# Substitutions in a minibinder against a Microcystis GAF domain-containing protein

The target, a GAF domain-containing protein from Microcystis (possibly one domain of it): MEKLTNLDRIAEEILGLIPTETVIIAEFDGDSIYYRAGAGKNSQAIVGKRGDIATSGLCTVVYRDSCPVVVGQTLGDNRIRQDIAVALGIKTALAVPIRVNNRLFGAVMLLNRLDGQELTDRDSLLVEEYLNSLFRNEG

The starting design, an 85-residue minibinder: GEPAVERRIAELKRELAELKAIIRKISQAMAEAERLKAASGGGGRAYYQRVLDKLNRERQREGAKFLDVDNKLYEAEEELARLRQ

Structure prediction before any mutation:
């Protein structure tokens, strides 16, 4: 897929669409998650790493439910790893499924708005709309 | 072998706990600096902003170490699972 070779550029485009500190694109790879691309703060510390599909926070929720997840305030929300949220200073986050030809490829995560506000369902809808247009999931 | 991998896992978990403690102290210092900045005018606000910038860089460095050790722990646990099959 030509679009999958441009995932860093896609992460940068999403960073501009919803002004956030960090965008990460994760691939679901069997029983593991591979953090394949990213943009912004902390992205280079995350990209290239792997996690267990069952215990990787927001990505686990997306894998399980096949729908977006929005965490307005990360403190105390068990859908995100609290140790990671503390380590990276993540106060608000969302994740949206990435589907390629209607098959679940992975997820995109957005971490912290630049304006310090909470991420919202409206943010996730904008990202979802962008991804569906990019990967032609409606047609 | 399996005992060596088990020892490595224990070491990585200790390192994660140490990094978590360091990061928590940095976060607490940042919260205090934010409070002091909010209570300050003029030069004091600029001073506490410089403190926050330094603390932010420190948290980013320690956070990157935390992620690296966390990923090594994931890899070691995968290796242990393979050895036990």
């Amino acid at each position: 897929m030509e679009k999958l070779t441009n995932l860093d550029r896609i992460a940068e485009e999403i960073l501009g669409l919803i002004p956030t500190e960090t965008v990460i694109i994760a691939e679901f790879d069997g029983d593991s998650i591979y953090y394949r691309a990213g943009a912004g703060k902390n992205s280079q510390a995350i990209v290239g790493k792997r996690g267990d599909i069952a215990t990787s926070g927001l990505c686990t929720v997306v894998y399980r439910d096949s729908c977006p997840v929005v965490v307005g305030q990360t403190l105390g929300d068990n859908r995100i790893r609290q140790d990671i949220a503390v380590a990276l200073g993540i106060k608000t986050a969302l994740a949206v499924p990435i589907r390629v030809n209607n098959r679940l490829f992975g997820a995109v995560m957005l971490l912290n708005r630049l304006d310090g506000q909470e991420l919202t369902d409206r943010d996730s809808l904008l990202v979802e709309e962008y991804l569906n247009s990019l990967f032609r999931n409606e047609g | 072998g399996e005992p060596a991998v088990e020892r490595r896992i224990a070491e990585l978990k200790r390192e994660l706990a140490e990094l978590k403690a360091i990061i928590r102290k940095i976060s607490q210092a940042m919260a205090e600096a934010e409070r002091l900045k909010a209570a300050s005018g003029g030069g004091g606000r600029a001073y506490y902003q410089r403190v926050l910038d330094k603390l932010n860089r420190e948290r980013q460095r320690e956070g990157a170490k935390f992620l690296d050790v966390d990923n090594k722990l994931y890899e070691a646990e995968e290796e242990l699972a393979r050895l036990r099959q």

All structures and outcomes here come from computational prediction, not from an assay.

## The site

The target offers hydrophobic side chains on two helical segments, A45 and I46 on one and I84, V86, A87 and L88 on the other. Beside them runs a strand carrying K49, R50, G51 and D52. Further charges come from K41 and R81 in loops and D83 in a helix.

The starting binder engages mainly through helix 2, from R59 to E78, while I23 on helix 1 rests against target V86 and A87. Each round makes one substitution in the incumbent, the best design so far, and is judged against it.

## Round 1: Y74E

Binder Y74, on helix 2, lies along target R50, G51 and D52. With glutamate here, predicted binding is much weaker, and tyrosine stays.

E74 still touches G51 and hydrogen-bonds to the D52 backbone, but brings its negative charge close to that aspartate. Elsewhere, binder E78 gains a salt bridge to target R50, and binder L67 loses contact with target K49. Lost packing and charge repulsion probably outweigh the new polar contacts.

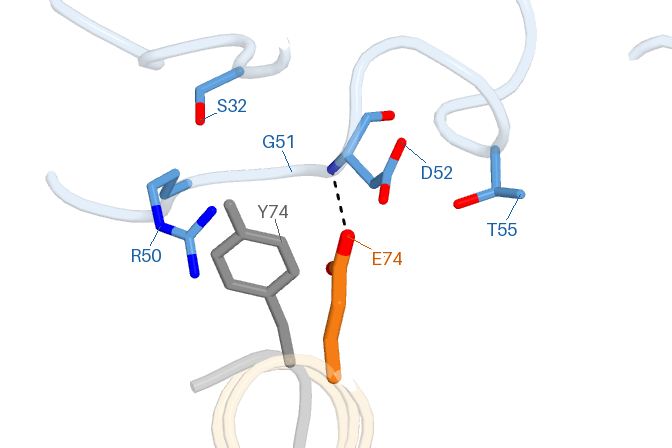
Y74E beside target S32, R50, G51, D52 and T55, with the old side chain gray, the new one orange and target residues blue. In every panel, a dashed line is a polar contact in that particular model; the text goes by what most predictions agree on, which may be fewer bonds.

## Round 2: N71Q

Binder N71, on helix 2, touches target K49 and hydrogen-bonds to the backbone of R50. Glutamine lengthens it by one methylene. Predicted binding is about the same, so the incumbent stands.

Q71 makes the same contacts, which suggests that an amide can reach the strand from either length of side chain.

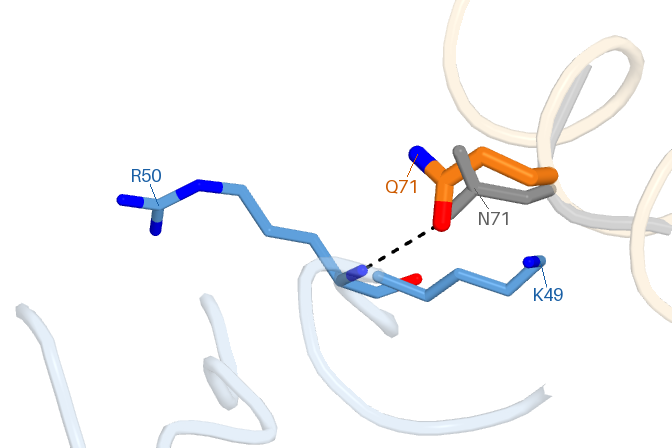
N71Q with target K49 and R50.

## Round 3: G63M

Methionine replaces binder G63, a helix 2 residue that only grazes target A87 and L88. The result is far weaker predicted binding, and glycine is retained.

The variant cannot be placed reliably on the target, so its contacts are unknown. Methionine usually suits a helix better than glycine does, but here the helix may pass too close to the target to leave room for a long side chain.

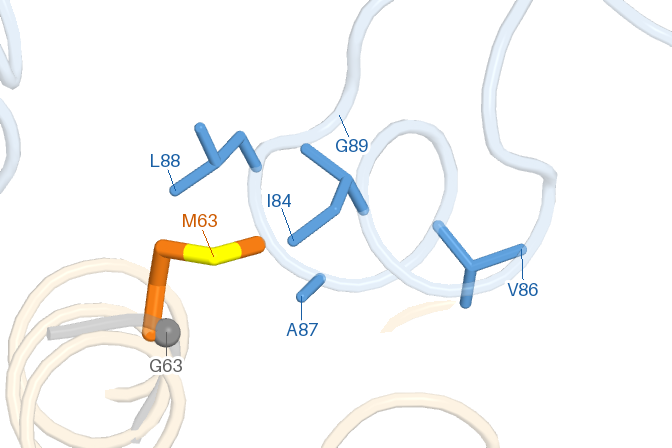
G63M laid onto the earlier design's pose, with target I84, V86, A87, L88 and G89.

## Round 4: K20L

Binder K20, on helix 1, has no consistent contact with the target. When it becomes leucine, predicted binding is stronger, and this variant is the new incumbent.

L20 sits against target D83, V86 and A87. Binder R24 also gains contact with V86, and binder L67 with target I46. Leucine probably helps by covering nonpolar surface beside binder I23, giving helix 1 a larger share of the interface.

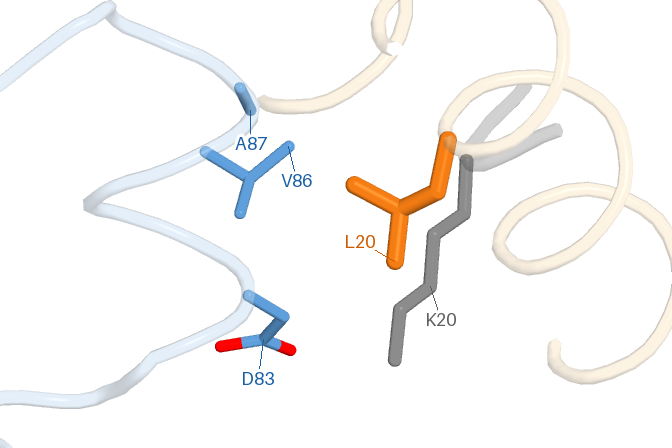
K20L with target D83, V86 and A87.

## Round 5: F66Y

On helix 2, binder F66 contacts target D83, I84 and A87. Tyrosine adds a hydroxyl to its ring. This leaves predicted binding essentially unchanged, and F66 stays.

Y66 preserves the packing and adds a hydrogen bond to D83. Such a bond may bring little net gain, because both partners must give up bonds to water to form it.

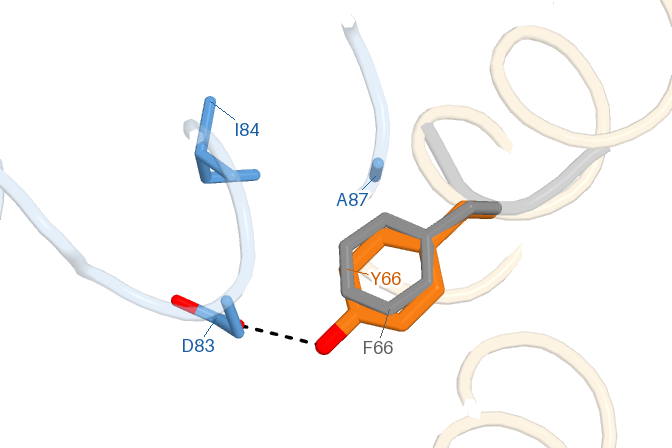
F66Y with target D83, I84 and A87.

## Round 6: L67E

Binder L67, on helix 2, nestles among target A45, I46, K49 and L88. Glutamate in its place makes predicted binding much weaker, and the substitution is dropped.

The binder adopts a different pose, in which E67 has no lasting target contact. The likely cause is the cost of burying a carboxylate in a mostly nonpolar patch, even with K49 nearby.

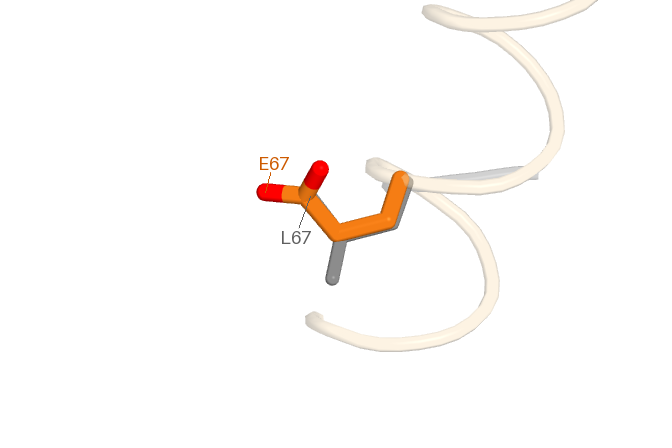
L67E with the old binder laid onto the new pose, where no target residue is near enough to be drawn.

## Round 7: L67I

Isoleucine, an isomer that branches closer to the backbone, replaces binder L67 against target A45, I46, K49 and L88. Predicted binding holds steady, and the incumbent keeps leucine.

I67 touches K49 and L88 but no longer A45 or I46. Those latter contacts appear dispensable when the rest of the packing survives.

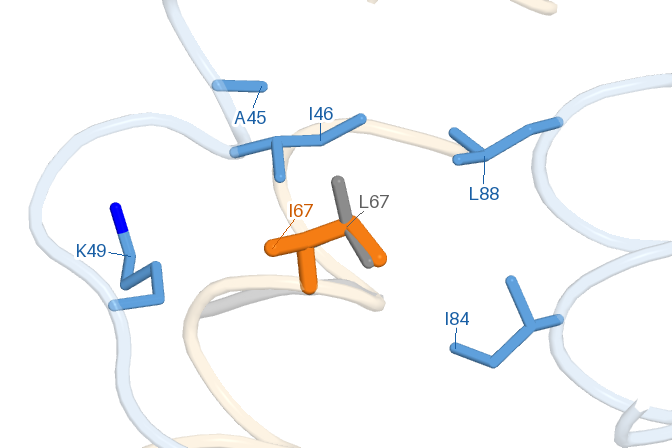
L67I with target A45, I46, K49, I84 and L88.

## Round 8: L67V

Binder L67, in contact with target A45, I46, K49 and L88, is shortened to valine. There is no appreciable change in predicted binding, so leucine remains.

V67 keeps K49 and L88, although binder D68 loses its salt bridge to K49. A somewhat smaller hydrophobic residue seems sufficient, and that salt bridge does not look essential.

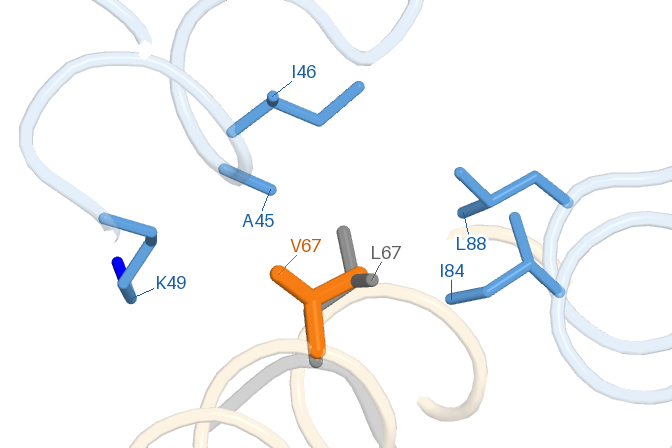
L67V with target A45, I46, K49, I84 and L88.

## Round 9: D70Q

Binder D70, on helix 2, forms a salt bridge with target R81 while lying near the like-charged target D83. Glutamine makes it neutral and longer. Predicted binding is far weaker, and aspartate is kept.

No dependable pose emerges for this variant. A reasonable inference is that pairing with R81 is worth more than relief from D83, though the effects of charge and length are not separated.

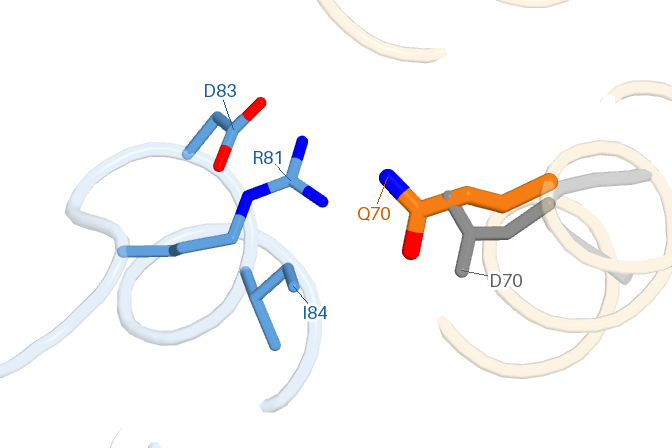
D70Q with target R81, D83 and I84.

## Round 10: Q60I

Binder Q60, on helix 2, leans on target K41 in a loop. Changing it to isoleucine gives comparable predicted binding, and the incumbent is unchanged.

I60 also rests on K41, so the contact probably depends on simple packing more than on the glutamine amide.

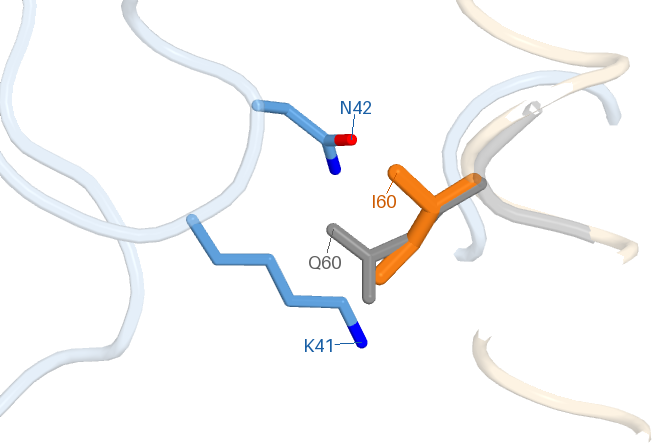
Q60I with target K41 and N42.

## Round 11: S27N

Binder S27, on helix 1, makes no persistent target contact and is exchanged for asparagine. Stronger predicted binding follows, and the incumbent now carries K20L/S27N.

N27 hydrogen-bonds to the backbone of target V86, and binder R59 gains contact with target G89. The longer side chain plausibly bridges a gap that serine cannot, tying helix 1 to a relatively fixed backbone group.

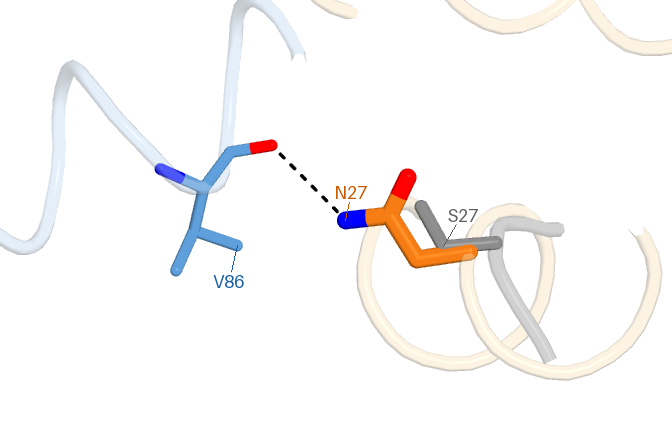
S27N with target V86.

## Round 12: L20P

In this incumbent, binder L20 touches target D83 and V86 from helix 1. With proline there, predicted binding becomes much weaker, and leucine stays.

P20 has no stable target contact, and the losses extend to helix 2: binder R59 leaves target G89, binder L67 leaves target I46, and binder D68 loses its salt bridge to target K49. Proline lacks the backbone NH used in helical hydrogen bonding, so it may distort helix 1 as well as remove packing.

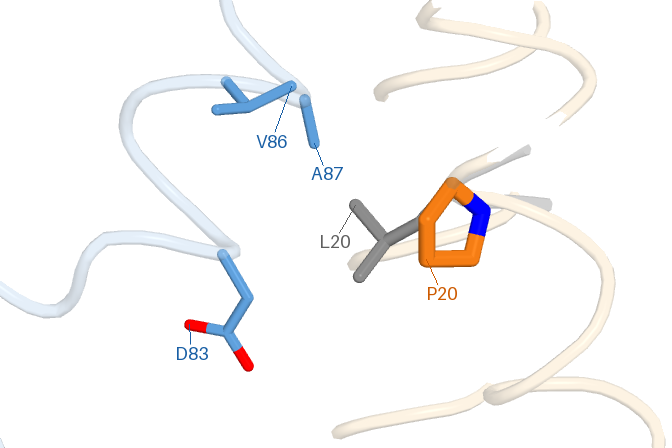
L20P with target D83, V86 and A87.

## Round 13: L67A

Alanine trims binder L67, which meets target A45, I46, K49 and L88, to a methyl group. Predicted binding is weaker, and the substitution is not carried forward.

A67 touches A45 and K49 but misses I46 and L88. Isoleucine and valine also lose I46, yet both keep L88 and are tolerated. This suggests that the position needs enough hydrophobic bulk to reach L88.

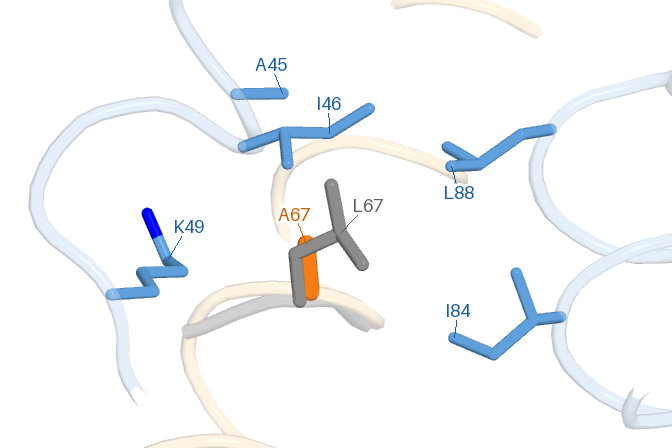
L67A with target A45, I46, K49, I84 and L88.

## Round 14: Q60W

Binder Q60, resting on target K41, becomes tryptophan. The variant shows weaker predicted binding, so glutamine remains.

W60 trades K41 for packing and a hydrogen bond with target N42. Since isoleucine is tolerated, hydrophobicity alone is an unlikely culprit. The bulk of the ring or the loss of K41 is more plausible.

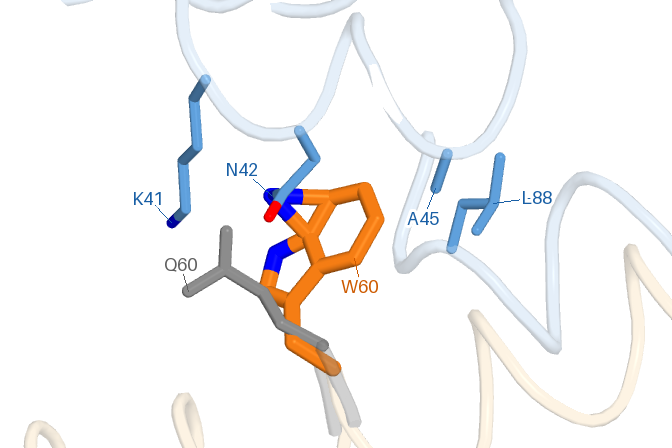
Q60W with target K41, N42, A45 and L88.

## Round 15: A17E

Glutamate replaces binder A17, a helix 1 residue without a regular partner on the target. Predicted binding stays about level, and alanine is retained.

E17 finds no partner either, so its charge probably remains in solvent, where it has little bearing on the interface.

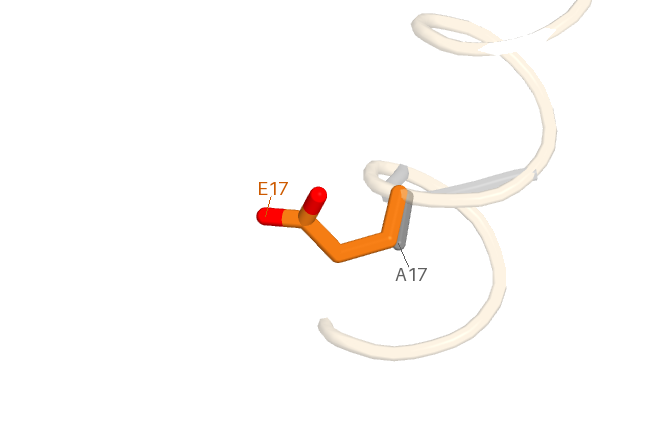
A17E, with no target residue near enough to be drawn.

## Round 16: Y74F

Phenylalanine removes the hydroxyl from binder Y74, which covers target R50, G51 and D52. The two designs have similar predicted binding, and the incumbent keeps tyrosine.

F74 covers the same residues. Binder E78 gains a salt bridge to R50 and is no longer close to D52, with no evident net benefit. Together with Y74E, this points to the ring as the useful part of the tyrosine.

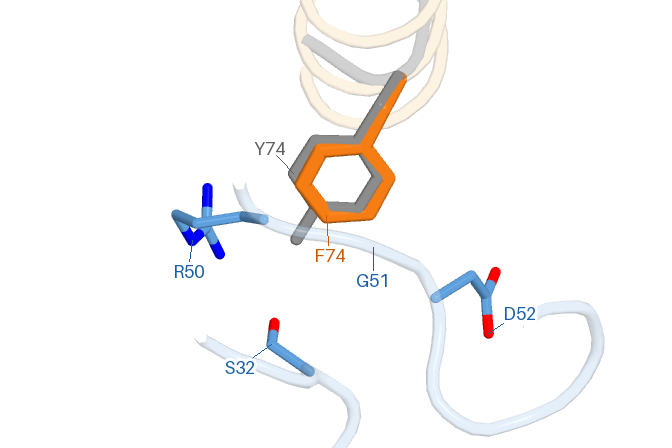
Y74F with target S32, R50, G51 and D52.

## Round 17: L20Y

Binder L20, against target D83 and V86, is enlarged to tyrosine. Predicted binding is much the same, and leucine stays.

Y20 contacts the same residues. The position seems to accept either an aliphatic or an aromatic surface, whereas neither lysine nor proline settles against the target.

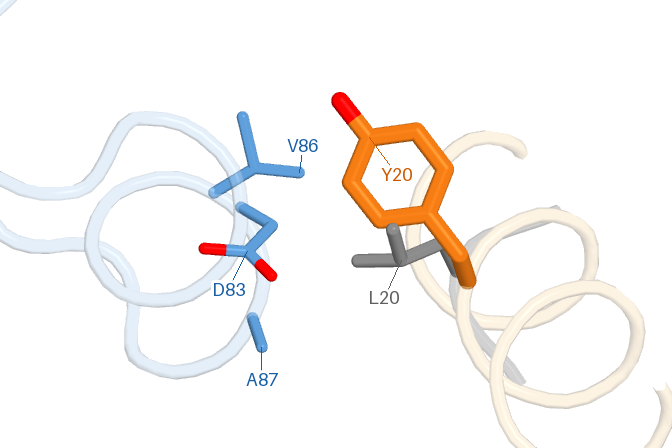
L20Y with target D83, V86 and A87.

## The final design: K20L/S27N

The best design overall: GEPAVERRIAELKRELAELLAIIRKINQAMAEAERLKAASGGGGRAYYQRVLDKLNRERQREGAKFLDVDNKLYEAEEELARLRQ

Its predicted binding is much stronger than that of the starting design, and its interface is modelled with confidence. Both retained substitutions lie on helix 1. Helix 2 is unchanged in sequence, and its contacts in this complex include a hydrogen bond from binder N56 to target K41 and packing of binder R59 against target L88 and G89.

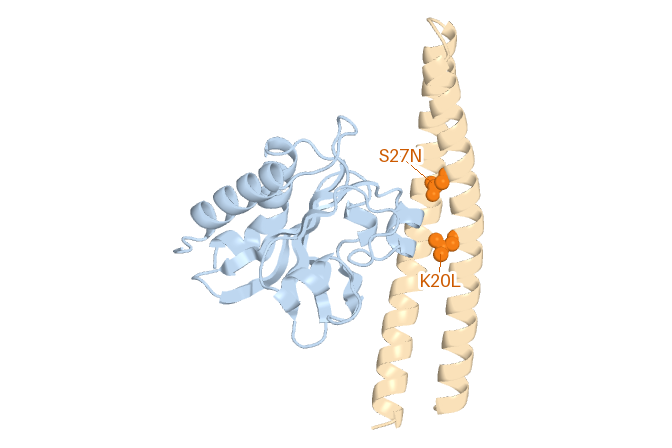
The whole final complex, with the target pale blue, the binder pale orange and the K20L/S27N side chains as orange spheres.

## What this target wants from a binder

On binder helix 1, the predictions favor covering the surface around target V86. Leucine or tyrosine at position 20 does so alongside I23, and asparagine at 27 adds a hydrogen bond to the target backbone.

On helix 2, they favor glycine at 63, where space appears tight, and aspartate at 70 to pair with target R81. Position 67 does best with a branched hydrophobic residue that reaches target L88, whether leucine, isoleucine or valine. Phenylalanine and tyrosine serve about equally at 66, against target D83, I84 and A87, and at 74, over the target strand from R50 to D52. Either asparagine or glutamine at 71 reaches that strand's backbone, and either glutamine or isoleucine at 60 rests on target K41.

The predictions argue against glutamate at binder positions 67 and 74, methionine at 63, glutamine at 70 and proline at 20, and less severely against alanine at 67 and tryptophan at 60. An added hydrogen bond is no guarantee of stronger predicted binding: it accompanies a gain at 27, where it engages a previously idle position, makes no clear difference at 66, and does not appear to make up for displaced packing at 60 or 74.